# Mutating a nanobody against a Chloroflexota lipoprotein

A tryptophan on one strand of the target, a lipoprotein from Chloroflexota, lay against the CDR3 of the starting nanobody. Around it, strands, helices and loops offered both aromatic and charged side chains.

Target sequence: MYKGIGSLLLLLALAACQSGGDSPAMAVENYLRTRITGDETRLVALACRAREAEARTEAASFAPMNATIKALSCRADGSDGQYTVVACQGEMVTNYAGETRTWDLGARRFRTLQEDGRWKVCGFAR

Starting nanobody: QVQLVESGGGLVQAGGSLRLSCAASGSTFDDYPVGWYRQAPGKQRDFLAVITSRGNPKYADSVKGRFTISRDNAKNTAYLQMNSLKVEDTAVYYCAAFEMPEFFGFYWGQGTQVTVSS

Here is the predicted structure of the unmutated complex.
């Protein structure tokens, strides 16, 4: 327990520790992995409030896709106003009624923002 | 840009049939799977059927045997033939194309209302 000299530094360290599994890049990775499961409740929780309806529709869209993700890796890639932009690498493979397709997860960049201290996916960057 | 327009909805008695159409414009229709979904008031949007670019259909268990999806690529149109309709089939019906110029979403129509009366 860091109580003495490190009280203010401890708060900064706690903020850093609390963000260790919750960053713009990780928010997008979690969103993409959750979307292919078709789990509406989980996906909405990863979206910003302004994009909750779209997240519901996306979860419904992916439910029949039998999708898998290969080699997903995302990174913060600049800013767009209030948003942190995230770029990704990797592939999504869908098997949609017996038809297999491969999709480049790096084809679009994502916008993220914090809501209530958590990073959320909030649409696509230009 | 792809635009999808559903048509063929309406009021029908239970046990009856309807054929829904999904007309696409603005892109090559026959390269992409097309699906049908529905949404009843207060419910989430549910998958019904999909047909691949190769013409292979897949159905949700709730509609298998009653609904048939097909496509006519010359007309850029997909169809949902709905037979043996039940009151529970009352919903707004949406078609969707799995076309991803943005790679992460479907293009959706605005929906067509189907109301099944007892």

All structures and outcomes here were computed, and none was measured in an experiment. Numbering runs sequentially along each chain, without an antibody scheme. Each design was built on and compared with the parent sequence, the best found up to then.

## Design 1: P57F and F103I

Engineered into the starting nanobody, P57F and F103I tightened predicted binding, and both were carried forward. Binder F103 had packed against target W103, D104 and A107, whereas isoleucine made no lasting contact. CDR2 position 57 only grazed target A97 either way. Binder R45 and F106 gained packing, but hydrogen bonds and a salt bridge disappeared elsewhere, so the contacts did not readily explain the gain.

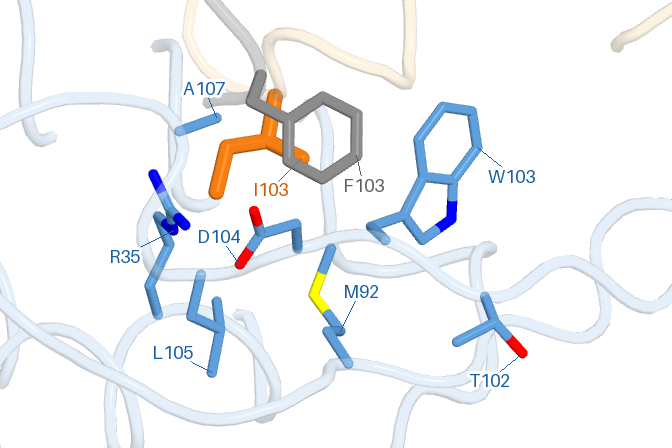
F103I near target W103, D104 and A107, with the old side chain gray, the new one orange and target residues blue. Only one of the repeated predictions is pictured each time, with dashes for its possible hydrogen bonds; the discussion ignores those that don't recur across predictions.

## Design 2: P33L and F104W

The P33L and F104W variant was a weaker predicted binder than the parent sequence. In CDR1, leucine packed on target Y96 as proline had. In CDR3, tryptophan kept phenylalanine's contacts with target R108, F110 and F124 but lost L32 and R35. The larger ring may have fitted poorly, though P33L could equally have been responsible.

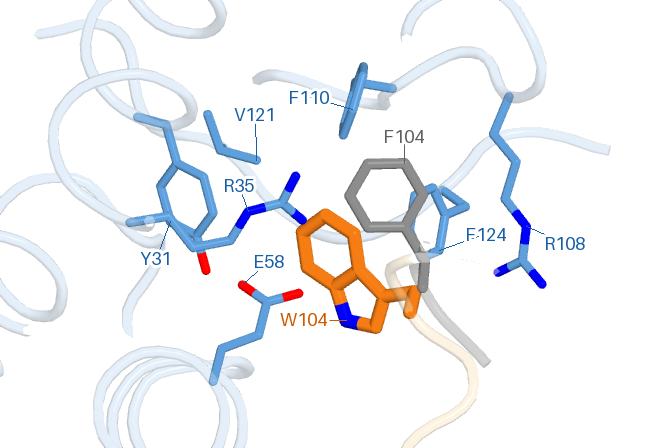
F104W among target R35, R108, F110 and F124.

## Design 3: D31F and F106I

D31F and F106I presumably made the binder inferior to the parent sequence in modelled binding. Binder F31 hydrogen-bonded to target R101 through its backbone, which needs no aromatic ring. Binder F106 had covered target S61, F62 and M65, while isoleucine reached only S61, a plausible cost of the shorter side chain.

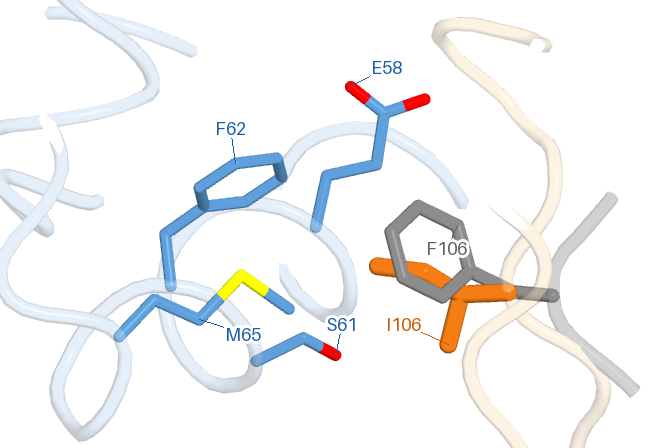
F106I beside target S61, F62 and M65.

## Design 4: P101V

For P101V, predicted binding was essentially unchanged, and the parent sequence stayed. Binder P101 had rested on target W103, and valine made no persistent contact, suggesting that this packing contributed little here.

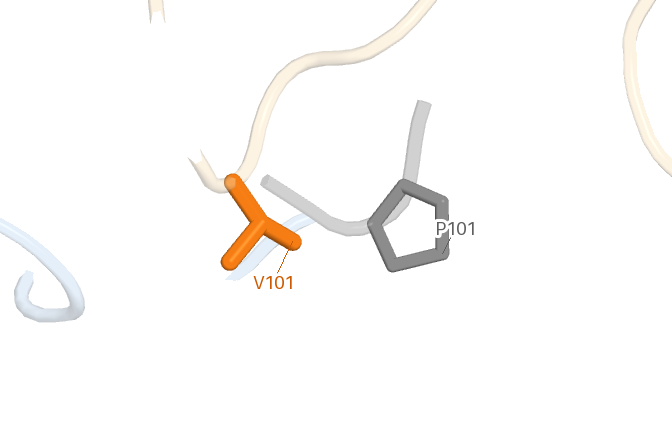
P101V, with the old binder overlaid on the new pose and no target residue close enough to draw.

## Design 5: F104D

Introducing F104D preserved predicted binding, and it was not adopted. Binder F104 had packed on target L32, R35, R108, F110 and F124. Aspartate kept F124 and formed a salt bridge with R108. Either the charge pair compensated, or the ring had mattered less than its broad footprint implied.

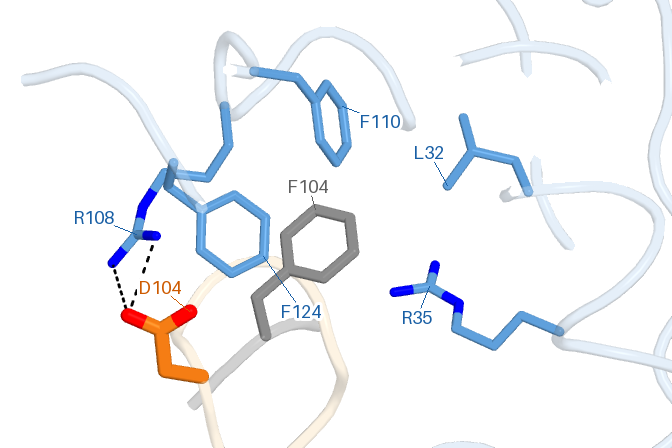
F104D with target L32, R35, R108, F110 and F124.

## Design 6: T52H and I103H

The T52H and I103H variant was computed to bind more weakly than the parent sequence. In CDR2, T52 had hydrogen-bonded to and packed against target E99, while binder I103 had no stable partner. The variant could not be placed reliably, so disruption of the threonine's bond remained only a guess.

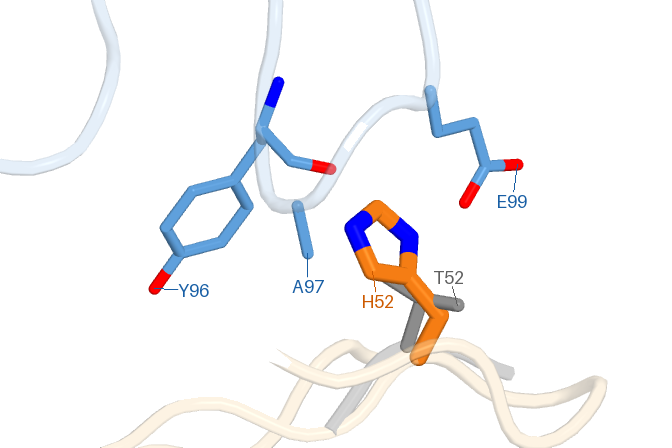
T52H, overlaid on the parent's pose, near target Y96, A97 and E99.

## Design 7: M100T

M100T left the binder on par with the parent sequence in predicted binding, and was not retained. Methionine had packed on target W103, which the shorter threonine merely brushed. Binder D31 regained a backbone hydrogen bond to target R101, and binder W108 met target S61, perhaps offsetting that loss.

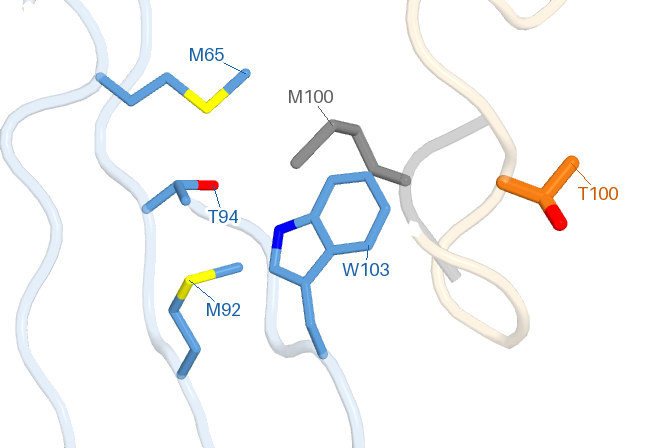
M100T near target M65, M92, T94 and W103.

## Design 8: K58Q and F104N

With K58Q and F104N, predicted binding improved, and both joined the parent sequence. In CDR2, glutamine kept lysine's packing on target A97 and added a hydrogen bond to its backbone, a natural role for an amide. Binder N104 only skimmed target R108 and F124, and binder M100 left target W103. The new bond was an appealing explanation, but neither mutation was tested alone.

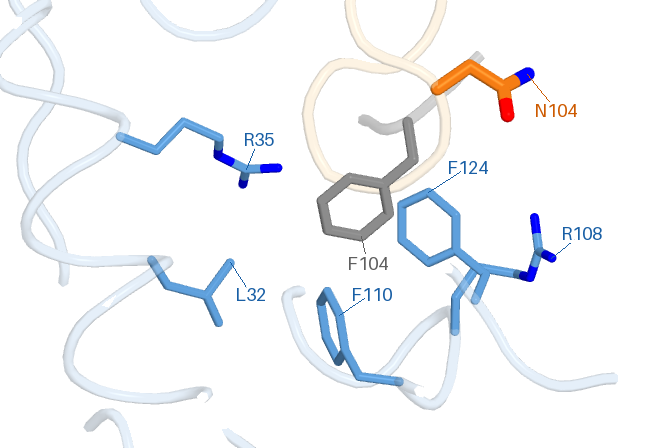
F104N with target L32, R35, R108, F110 and F124.

## Design 9: F57T

Engineered into the parent sequence, F57T tightened predicted binding and was kept. Threonine, like phenylalanine and proline before it, hardly touched target A97. Packing on target Y96 passed from binder P33 to Q58. The benefit was probably indirect, perhaps because a small polar residue suited this largely unengaged CDR2 position.

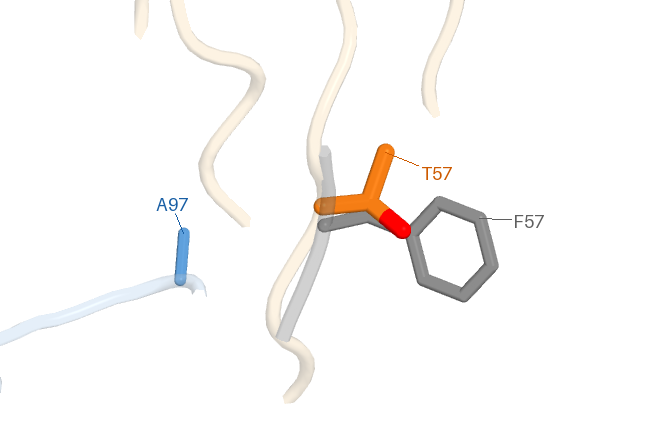
F57T beside target A97.

## Design 10: P33I and F106L

The P33I and F106L variant was a far weaker predicted binder than the parent sequence. Binder P33 had only grazed target Y96 and R101, whereas isoleucine packed on Y96 and W103. Binder L106 touched target E58 and S61 but, like isoleucine at that position, lost F62 and M65. Either mutation could have contributed.

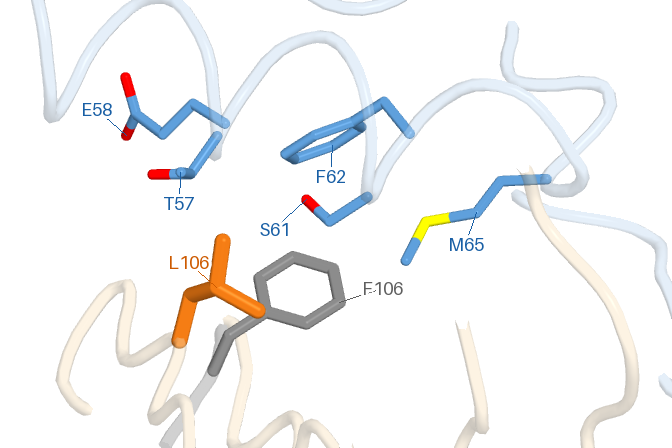
F106L along target T57, E58, S61, F62 and M65.

## Design 11: P33I and M100T

In modelled binding, P33I and M100T made the binder far inferior to the parent sequence. Binder I33 packed on target Y96 and R101, and T100 reached target W103, where methionine had no steady hold. However, the pose shifted, and binder R45 and Q58 lost packing. Since M100T had been neutral in an earlier parent, suspicion fell on P33I.

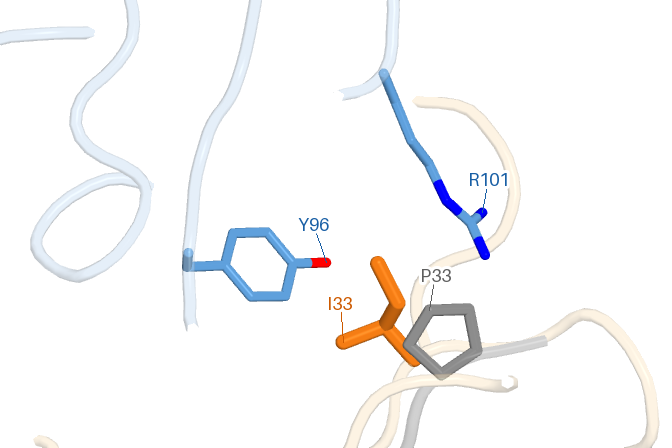
P33I against target Y96 and R101.

## Design 12: E99K and E102W

For E99K and E102W, both in CDR3, predicted binding weakened relative to the parent sequence. Binder E99 had hydrogen-bonded to target Y96, packed on W103 and formed a salt bridge with R101. Lysine kept none of this. Binder E102's backbone bond to target R108 also vanished, with tryptophan just brushing R108 and F124. Removing acids near these arginines probably cost favorable electrostatics.

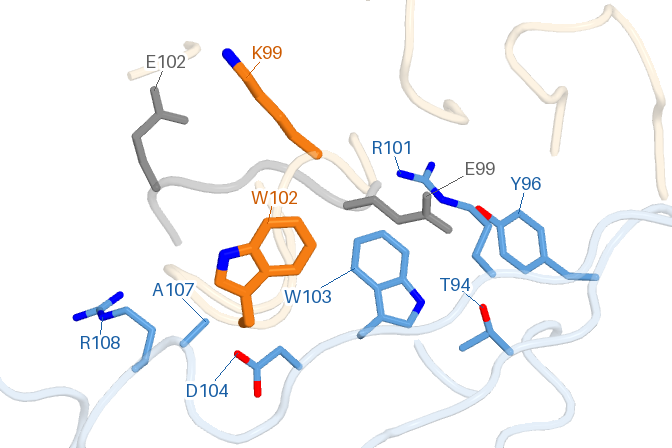
E99K and E102W near target Y96, R101, W103 and R108.

## Design 13: P33R

On its own, P33R greatly loosened predicted binding. Where proline had made only glancing contact, arginine hydrogen-bonded to target Y96 and packed on Y96 and W103. Yet the pose shifted, and binder W108 left target S61. Proline's compactness and rigid backbone may have mattered more than added contacts.

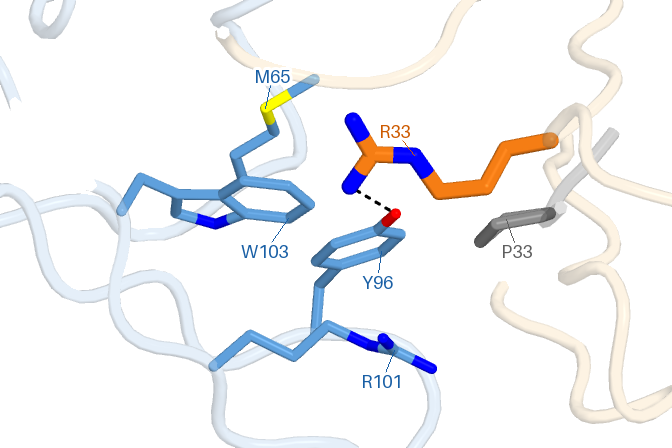
P33R among target M65, Y96, R101 and W103.

## Design 14: P33I and E102D

The P33I and E102D variant was predicted to bind more weakly than the parent sequence. Binder I33 packed on target Y96, and binder W108 lost target S61. Aspartate at 102 exchanged glutamate's backbone bond to target R108 for packing and a salt bridge. Any benefit from that may have been masked by replacing the proline.

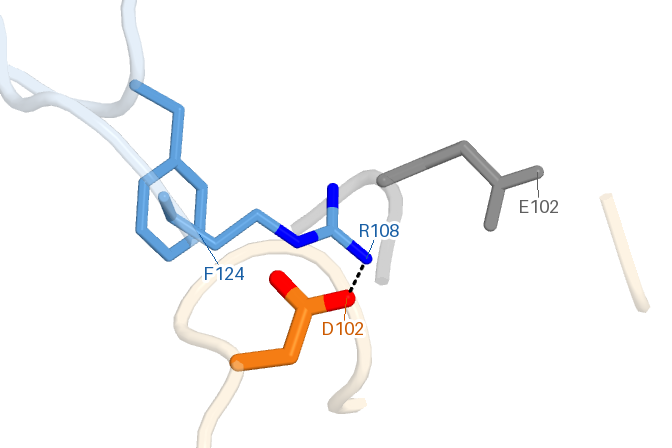
E102D near target R108 and F124, with the old binder overlaid on the new pose.

## Design 15: M100T and E102D

M100T and E102D made the binder superior to the parent sequence in predicted binding, and both were kept. Unlike the disengaged methionine, T100 packed on target W103 and hydrogen-bonded to R108. Binder D102 replaced its backbone bond with a salt bridge to R108 and packed on F124. Binder Y37 lost target S61, while P101 gained a backbone bond to it. The short polar side chains may have cooperated around the arginine, though their shares were not separated.

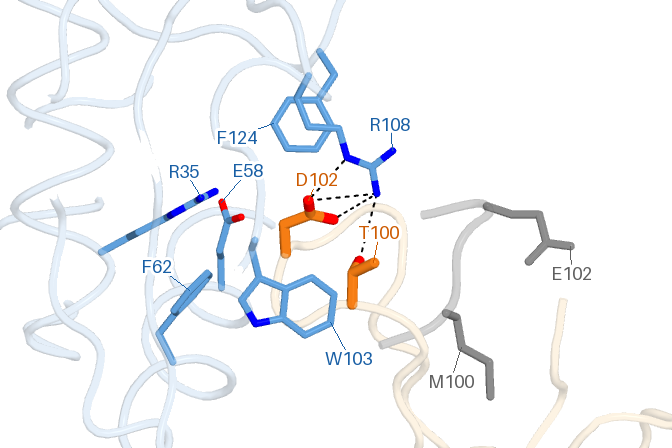
E102D and M100T near target W103, R108 and F124, with the old binder overlaid on the new pose.

## The resulting nanobody

Design 15 was the best overall, with a confidently modelled interface and far better predicted binding than the start. It carried P57T, K58Q, M100T, E102D, F103I and F104N.

Final sequence: QVQLVESGGGLVQAGGSLRLSCAASGSTFDDYPVGWYRQAPGKQRDFLAVITSRGNTQYADSVKGRFTISRDNAKNTAYLQMNSLKVEDTAVYYCAAFETPDINGFYWGQGTQVTVSS

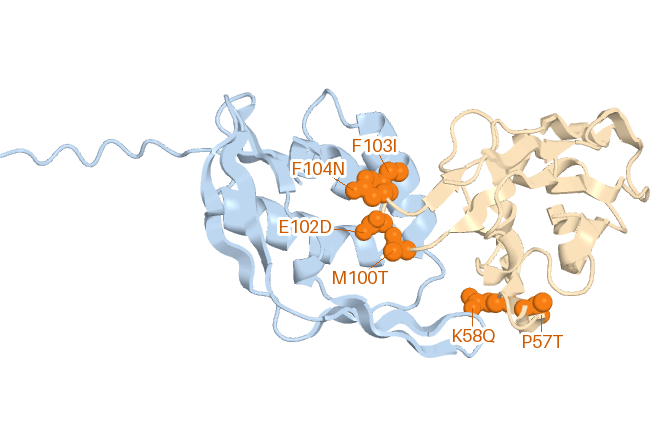
The final complex, with the target pale blue, the binder pale orange and side chains that differ from the start as orange spheres.

## What the predictions favored for this target

At the target's Y96–E99 stretch, the predictions favored a compact proline at binder 33, an aromatic ring at 98, and hydrogen-bonding side chains at 52, 56 and 58. Threonine beat phenylalanine at neighboring position 57.

Around target W103 and R108, they favored threonine at binder 100 together with aspartate at 102. Binder 104 tolerated small polar residues, and I103 ultimately packed on target E54 and F124. Along the target's T57–M65 stretch, binder P101, F106 and framework residues R45, F47 and W108 supplied packing.

The clearest thing to avoid was replacing binder P33, since every design that did so fared worse. Aliphatic residues at 106, histidines at 52 and 103, tryptophan at 104, and loss of the acids at 99 and 102 were also disfavored, although those mutations were tested only in pairs.